Designing a minibinder for a gamma-butyrobetaine hydroxylase-like domain

The target is a gamma-butyrobetaine hydroxylase-like N-terminal domain-containing protein from Leptospiraceae, possibly a single domain of it.

Target sequence: MAQLSLKATTPDQIDFDENHLKITWKDGVISIFDLLDLRKRCPCVVCKGGHGGKIGTTTGAIQSIRLYSVNKVGRYAINLIWSDNHQTGIYSYDSLRMFADGLGGELS

Starting binder, 77 residues: DSLLDVFRRELRYFIENYPHSVLLNFAHVFLRANIYHPEAERMLEVLEREVESSPRVSPIMKEYIREFIRDIRRERN

Backbone model:
């Protein structure tokens, strides 16, 4: 089940509005992500509070969020800059696609 | 513990527990903060070896880490 194709994890188009991030993948599938959900699931080490890293913050208290920008990181991820000035999260395309498809993973 | 020892220990933790986006985030933060450190190339070698040999890291994430390693090496030179 970890066998996502290259086309399924290569974005063709990335858009966002006040509430959602939308990714159209090269395999033709469209994934739509709730922005508050994505902020609460930020995969940076600060937000996840790794075993030997900093204690993760409680993002469950966040009631609303806006996305300021989406920035590409290499050919494999996006960095999201949030209205609460959080900007350290790097969301890999495989993780975004797995989350969108209900396949579990670190965003779940 | 040396910086390399810290890197190796933290890397193993993330491979074991968070082998996808969080692993990638860790590698980015650690290597970019230390990109010109004398041990940086050794960290890249450790990253490459540990990721490539791990069954917990997906083939796609292995490709992402390879691209990241190439990017850091290019930036250092």
């Amino acid at each position: 089940m970890a066998q996502l194709s290259l086309k399924a994890t290569t974005p063709d188009q990335i858009d966002f509005d006040e509430n959602h991030l939308k990714i159209t993948w090269k395999d033709g599938v469209i994934s739509i992500f709730d922005l508050l959900d994505l902020r609460k699931r930020c995969p940076c080490v600060v937000c996840k509070g790794g075993h030997g890293g900093k204690i993760g913050t409680t993002t469950g208290a966040i009631q609303s969020i806006r996305l300021y920008s989406v920035n590409k990181v290499g050919r494999y991820a996006i960095n999201l800059i949030w209205s609460d000035n959080h900007q350290t999260g790097i969301y890999s395309y495989d993780s975004l696609r797995m989350f969108a498809d209900g396949l579990g993973g670190e965003l779940s | 513990d040396s910086l390399l020892d810290v890197f190796r220990r933290e890397l193993r933790y993330f491979i074991e527990n968070y082998p996808h986006s969080v692993l990638l985030n860790f590698a980015h933060v650690f290597l970019r903060a230390n990109i010109y450190h004398p041990e940086a190339e050794r960290m890249l070698e450790v990253l490459e070896r540990e990721v490539e040999s791990s069954p917990r890291v997906s083939p796609i994430m292995k490709e992402y880490i390879r691209e990241f390693i190439r990017d850091i090496r290019r930036e250092r030179n």

The site on the target includes the stretch from Pro43 to His51, strand residues Tyr76, Ile90 and Ser92, and the charged residues Arg75, Asp94 and Glu106. The binder faces it mainly with helices 2 and 4. All structures and binding outcomes here are computed predictions, and none comes from an assay.

Each step alters the best design so far, called the parent sequence. Changed residues belong to the binder, and their contact partners to the target.

Step 1 changes His20 to Asn and His28 to Val in helix 2. His20 touches Glu106, while His28 hydrogen-bonds to Tyr76 and rests against Ile90. True or false: the pair costs predicted binding?

Result: True, and no reliable bound arrangement emerges. Valine cannot make the side-chain bond to Tyr76, which may matter, but the two changes cannot be separated here.

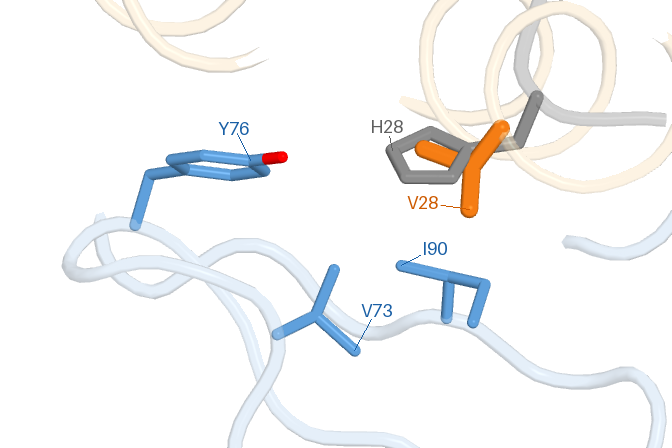
His28 to Val near target Val73, Tyr76 and Ile90, with the old side chain gray, the new one orange and target residues blue. Throughout, dashed lines are the polar contacts of just the one model drawn; the text goes by what most predictions agree on, which may be fewer bonds.

Step 2 pairs His20 to Asn, beside Glu106, with Leu24 to Phe. Leu24, in helix 2, leans on Tyr76. Does this make a better or a worse predicted binder?

Result: A far worse one, with no dependable placement on the target. A rigid ring may crowd Tyr76, though either change could contribute.

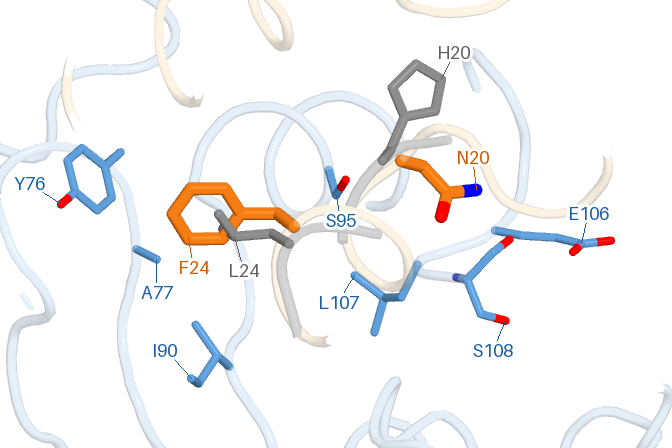
His20 to Asn and Leu24 to Phe, with target Tyr76, Ile90 and Glu106.

Step 3 changes Val22 to Arg and Leu24 to Met in helix 2. Val22 meets Pro43, Lys48 and Glu106, and Leu24 meets Tyr76. Which is predicted to bind more tightly, the variant or the parent sequence?

Result: The parent sequence, by far. The variant's contacts are uncertain. Arginine might repel Lys48, or methionine might fit less snugly than leucine.

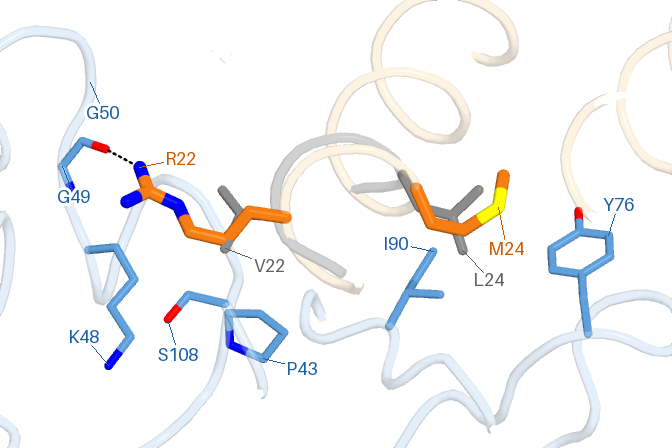
Val22 to Arg and Leu24 to Met, with target Pro43, Lys48 and Tyr76.

Step 4 changes Asn25 to Asp in helix 2 and Ile60 to Glu in helix 4. Asn25 touches Cys44 and hydrogen-bonds to the Ile90 backbone, while Ile60 lies against Leu4 and Asp94. Does the pair improve or spoil modelled binding?

Result: It spoils it badly, leaving no clear binding mode. Aspartate lacks asparagine's hydrogen-bond donor, and glutamate brings a negative charge toward Asp94. Either could be responsible.

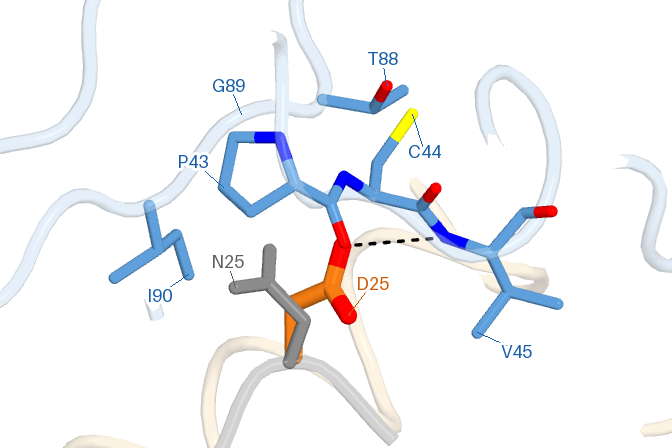
Asn25 to Asp, with target Pro43, Cys44 and Ile90.

Step 5 changes Glu67 to Leu in helix 4. Glu67 forms a salt bridge with Arg75, hydrogen-bonds to its backbone and touches Tyr76. Is predicted binding stronger or weaker than for the parent sequence?

Result: Weaker, and the binder's position becomes uncertain. The likely reason is that leucine supplies neither the charge nor the hydrogen bond.

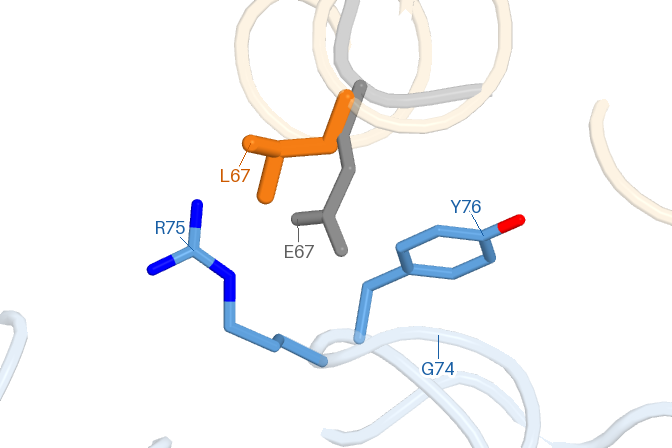
Glu67 to Leu, with target Gly74, Arg75 and Tyr76.

Step 6 changes Leu24 to Trp, at the contact with Tyr76. True or false: the binder loses predicted affinity?

Result: True, it loses a great deal, and no trustworthy complex emerges. This suggests that the space beside Tyr76 suits leucine but cannot hold a large ring.

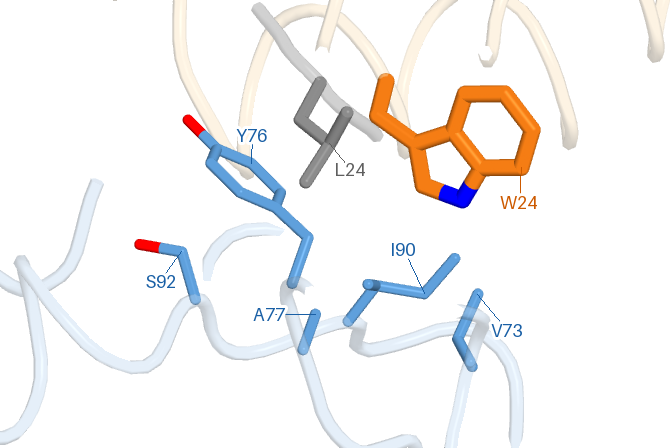
Leu24 to Trp, with target Tyr76, Ile90 and Ser92.

Step 7 combines His20 to Asn with Val29 to Glu, both in helix 2. His20 touches Glu106 and bonds to it through its own backbone, while Val29 has no steady partner. Would you expect a better or a worse binder?

Result: A far better predicted binder, which becomes the parent sequence. Asn20 keeps the Glu106 contacts. Glu29 now touches Val45 and hydrogen-bonds to its backbone at the start of a target helix, where an acid is often welcome. That bond plausibly explains the gain, although neither change is tested alone. Elsewhere, binder Ile60 reaches target Thr9, and binder Ser21 lets go of target Pro43 and Ser92.

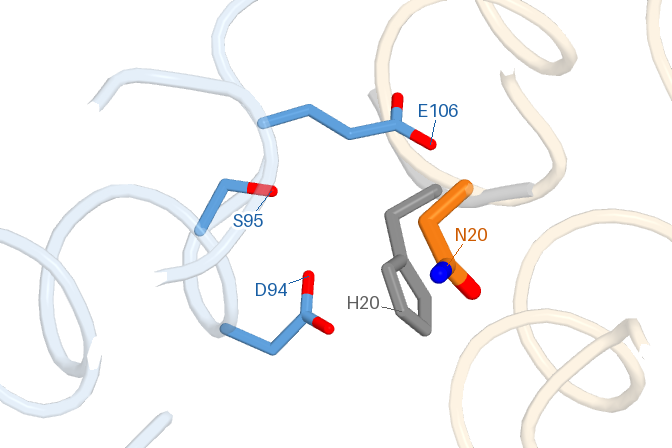
His20 to Asn, with target Asp94, Ser95 and Glu106.

Step 8 changes Leu23 to Ala in helix 2. Leu23 only grazes Glu106. Which should bind more tightly, the variant or the parent sequence?

Result: The parent sequence, by a wide predicted margin, and the variant cannot be placed reliably. Target contacts do not explain this. Leucine may instead support the binder's own fold.

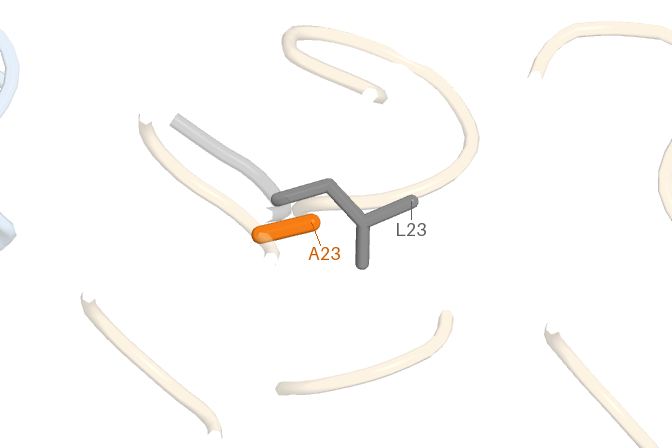
Leu23 to Ala, with no target residue close enough to draw.

Step 9 changes Tyr18 to Met in the loop before helix 2. Tyr18 brushes Lys48, Gly53 and Glu106. Does this tend to help or harm computed binding?

Result: It helps, and Met18 joins the parent sequence. Methionine makes only faint contact with Lys48, and binder Val22 loses its backbone bond to target Glu106. These contacts leave the gain unexplained.

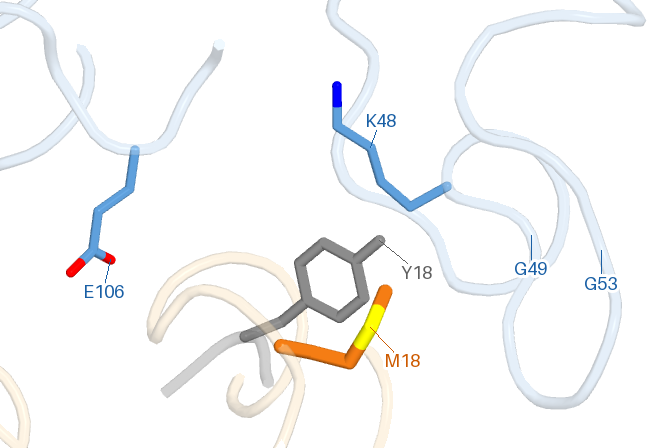
Tyr18 to Met, with target Lys48, Gly53 and Glu106.

Step 10 changes Ser21 to Ala in helix 2. Ser21 hydrogen-bonds to Glu106 through both its backbone and its hydroxyl. Is the variant a stronger or weaker predicted binder?

Result: Weaker. Ala21 touches Glu106 without those bonds, and binder Phe14 loses contact with target Gly50. The hydroxyl probably helps hold the target's tail in place.

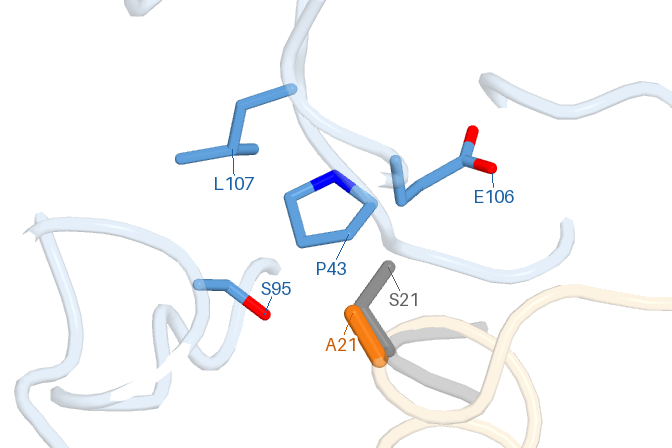
Ser21 to Ala, with target Pro43, Ser95 and Glu106.

Step 11 changes Ser21 to Met and Val22 to Trp. Ser21 bonds to Glu106, and Val22 sits against Pro43 and Lys48. True or false: modelled binding falls?

Result: True, and steeply. Met21 spreads over Pro43, Tyr91, Ser92, Ser95, Glu106 and Leu107, while Trp22 reaches Lys48, Gly53 and Lys54. However, binder Phe14 leaves target Val45 and Gly50. The combined bulk may lever helix 1 away, outweighing the new contacts.

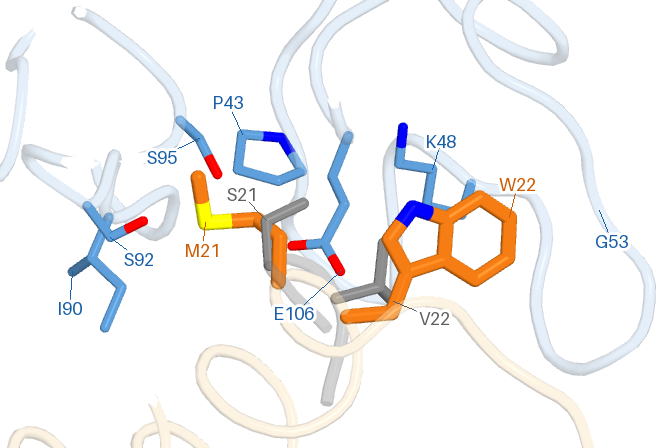
Ser21 to Met and Val22 to Trp, with target Pro43, Lys48, Ser92 and Glu106.

Step 12 changes Leu24 to Arg, again at the Tyr76 contact. Does that give a better or a worse predicted binder?

Result: A much worse one, with no convincing fit to the target. A long, charged side chain probably suits this snug, largely nonpolar spot poorly.

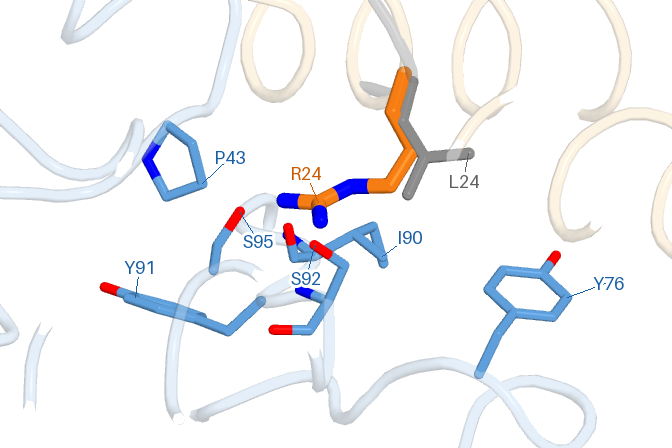
Leu24 to Arg, overlaid on the parent complex, with target Tyr76, Ile90 and Ser92.

Step 13 changes Glu67 to Arg, replacing the salt-bridge partner of target Arg75. Which has the tighter computed binding, the variant or the parent sequence?

Result: The parent sequence, by a long way. The variant's placement is unresolved, but repulsion from Arg75 is likely. Together with the leucine variant, this argues for an acid here.

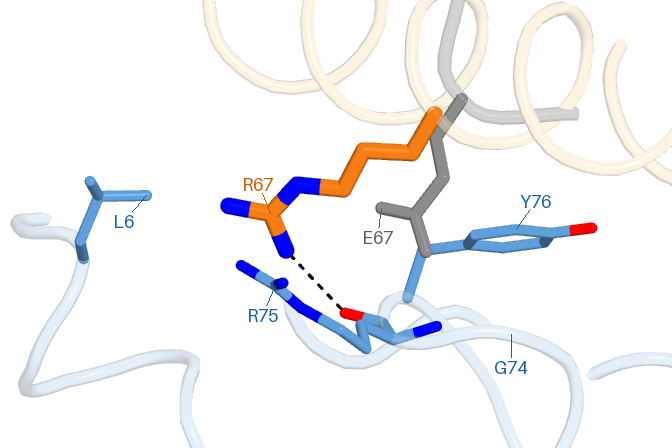
Glu67 to Arg, with target Gly74, Arg75 and Tyr76.

Step 14 changes Pro19 to Glu in the loop before helix 2, where proline touches Glu106. Does this improve or spoil predicted binding?

Result: It seems to do neither, so Pro19 stays. Glu19 has no lasting target contact, which suggests that the proline contact contributes little.

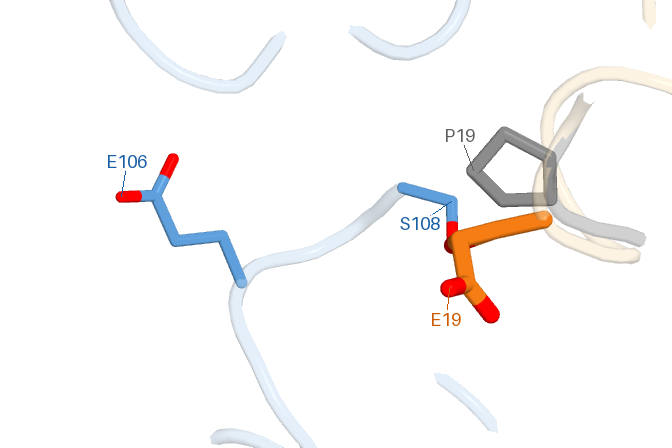
Pro19 to Glu, with target Glu106 and Ser108.

Step 15 changes His28 to Met and Tyr64 to Trp. His28 bonds to Tyr76 and touches Ile90. Tyr64, in helix 4, lies against Tyr76, Ser92 and Asp94 and bonds to the Asp94 backbone. Is modelled binding stronger or weaker?

Result: Far weaker, with no well-defined complex. Both changes replace hydrogen-bonding groups around Tyr76, so either might cause the loss.

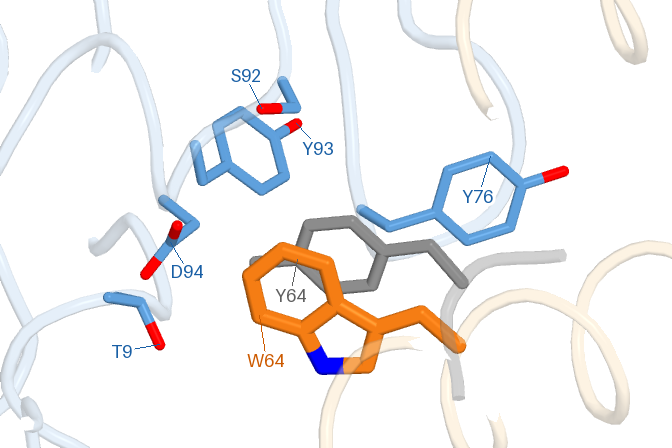
Tyr64 to Trp, with target Tyr76, Ser92 and Asp94.

Step 16 changes Tyr13 to Phe in helix 1 and His28 to Val. Tyr13 touches His51, and His28 engages Tyr76 and Ile90. True or false: predicted affinity drops?

Result: True, and greatly. Phe13 touches Gly50 and His51, while Val28 keeps only Ile90. Binder Asn25 gains bonds to the target backbone at Cys44 and Thr88, but binder Glu29 loses target Val45. Releasing Tyr76 may shift helix 2, though the change at position 28 is not isolated.

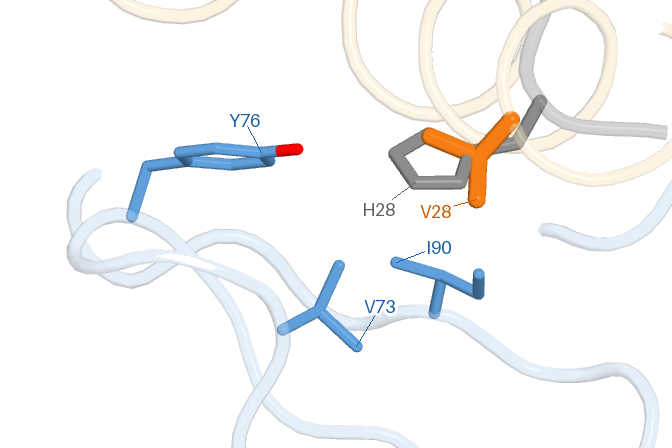
His28 to Val, with target Val73, Tyr76 and Ile90.

Step 17 changes Glu29 to Arg. Glu29 touches Val45 and bonds to its backbone. Is the predicted binder better or worse for it?

Result: Far worse, and its bound position is in doubt. Arginine's side chain cannot accept a backbone hydrogen bond as glutamate's does, which probably accounts for the loss.

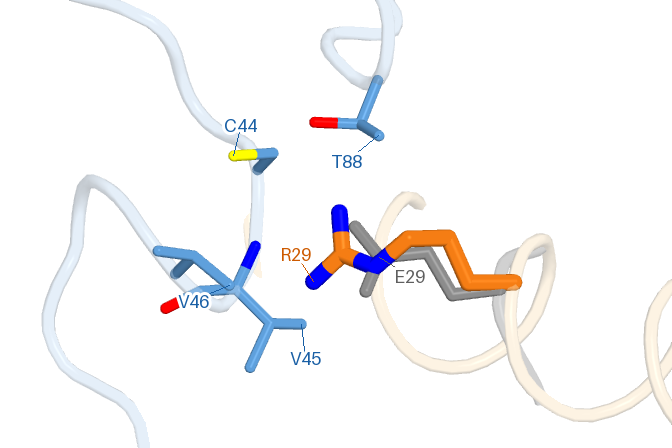
Glu29 to Arg, overlaid on the parent complex, with target Cys44, Val45 and Val46.

Step 18 changes Ser21 to Lys, where serine hydrogen-bonds to Glu106. Which is expected to bind more tightly, the variant or the parent sequence?

Result: The parent sequence, by a large margin, with no reliable arrangement for the variant. Although its charge complements Glu106, lysine is probably too long for a spot that favors a small polar group.

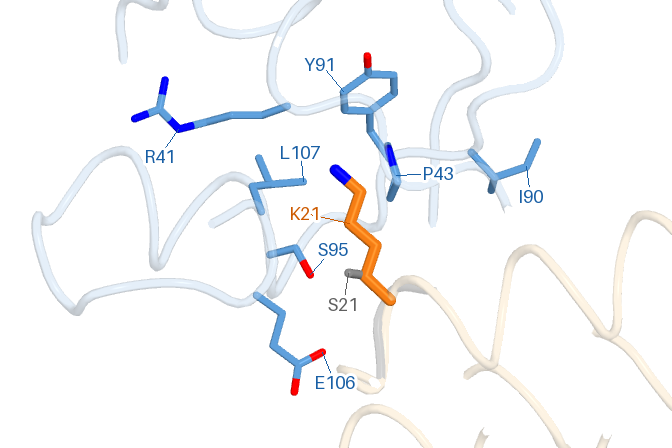
Ser21 to Lys, overlaid on the parent complex, with target Arg41, Pro43 and Glu106.

Step 19 changes Arg70 to Glu in helix 4. Arg70 lies near target Arg75, which is also positive. Does this help or harm predicted binding?

Result: It helps, and the change is kept. Glu70 makes no steady target contact, so the gain probably comes from relieving repulsion.

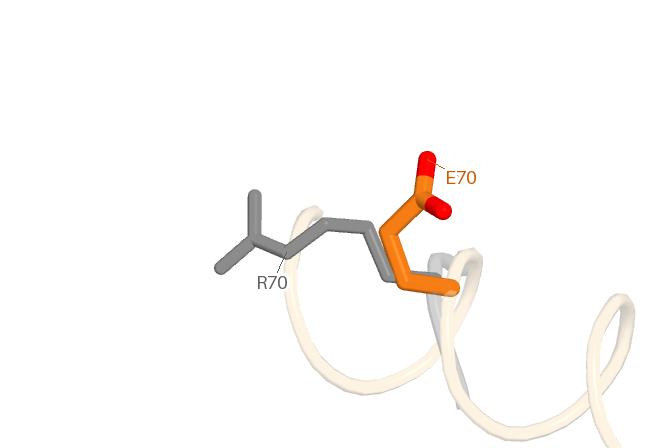
Arg70 to Glu, with no target residue close enough to draw.

The best design carries Tyr18 to Met, His20 to Asn, Val29 to Glu and Arg70 to Glu. It is predicted to bind far better than the starting binder, with a confidently modelled interface.

Final sequence: DSLLDVFRRELRYFIENMPNSVLLNFAHEFLRANIYHPEAERMLEVLEREVESSPRVSPIMKEYIREFIEDIRRERN

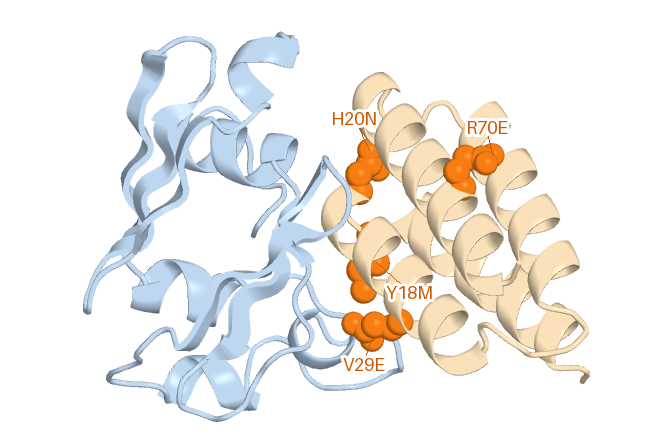
The whole final complex, with the target pale blue, the binder pale orange and side chains that differ from the start as orange spheres.

The predictions favor an interface carried by binder helices 2 and 4. In helix 2, they favor a small hydroxyl at position 21 for target Glu106, leucine at 24 against target Tyr76, and glutamate at 29 for the target's Val45 backbone. Binder Leu23 also appears to matter despite little contact. In helix 4, they favor glutamate at 67 to pair with target Arg75, and glutamate over arginine at 70.

Binder Val22 and Ile60 add nonpolar packing, while Asn25, His28 and Tyr64 hydrogen-bond to target Ile90, Tyr76 and Asp94, respectively. These look worth keeping, though they are changed only in pairs. From helix 1, the untested Glu10 meets target His51, and Phe14 covers target Val45 and Gly50. The predictions discourage bulky or positive side chains at binder positions 21 and 24, positive charge at 29 or near target Arg75, and giving up well-placed hydrogen bonds for extra packing.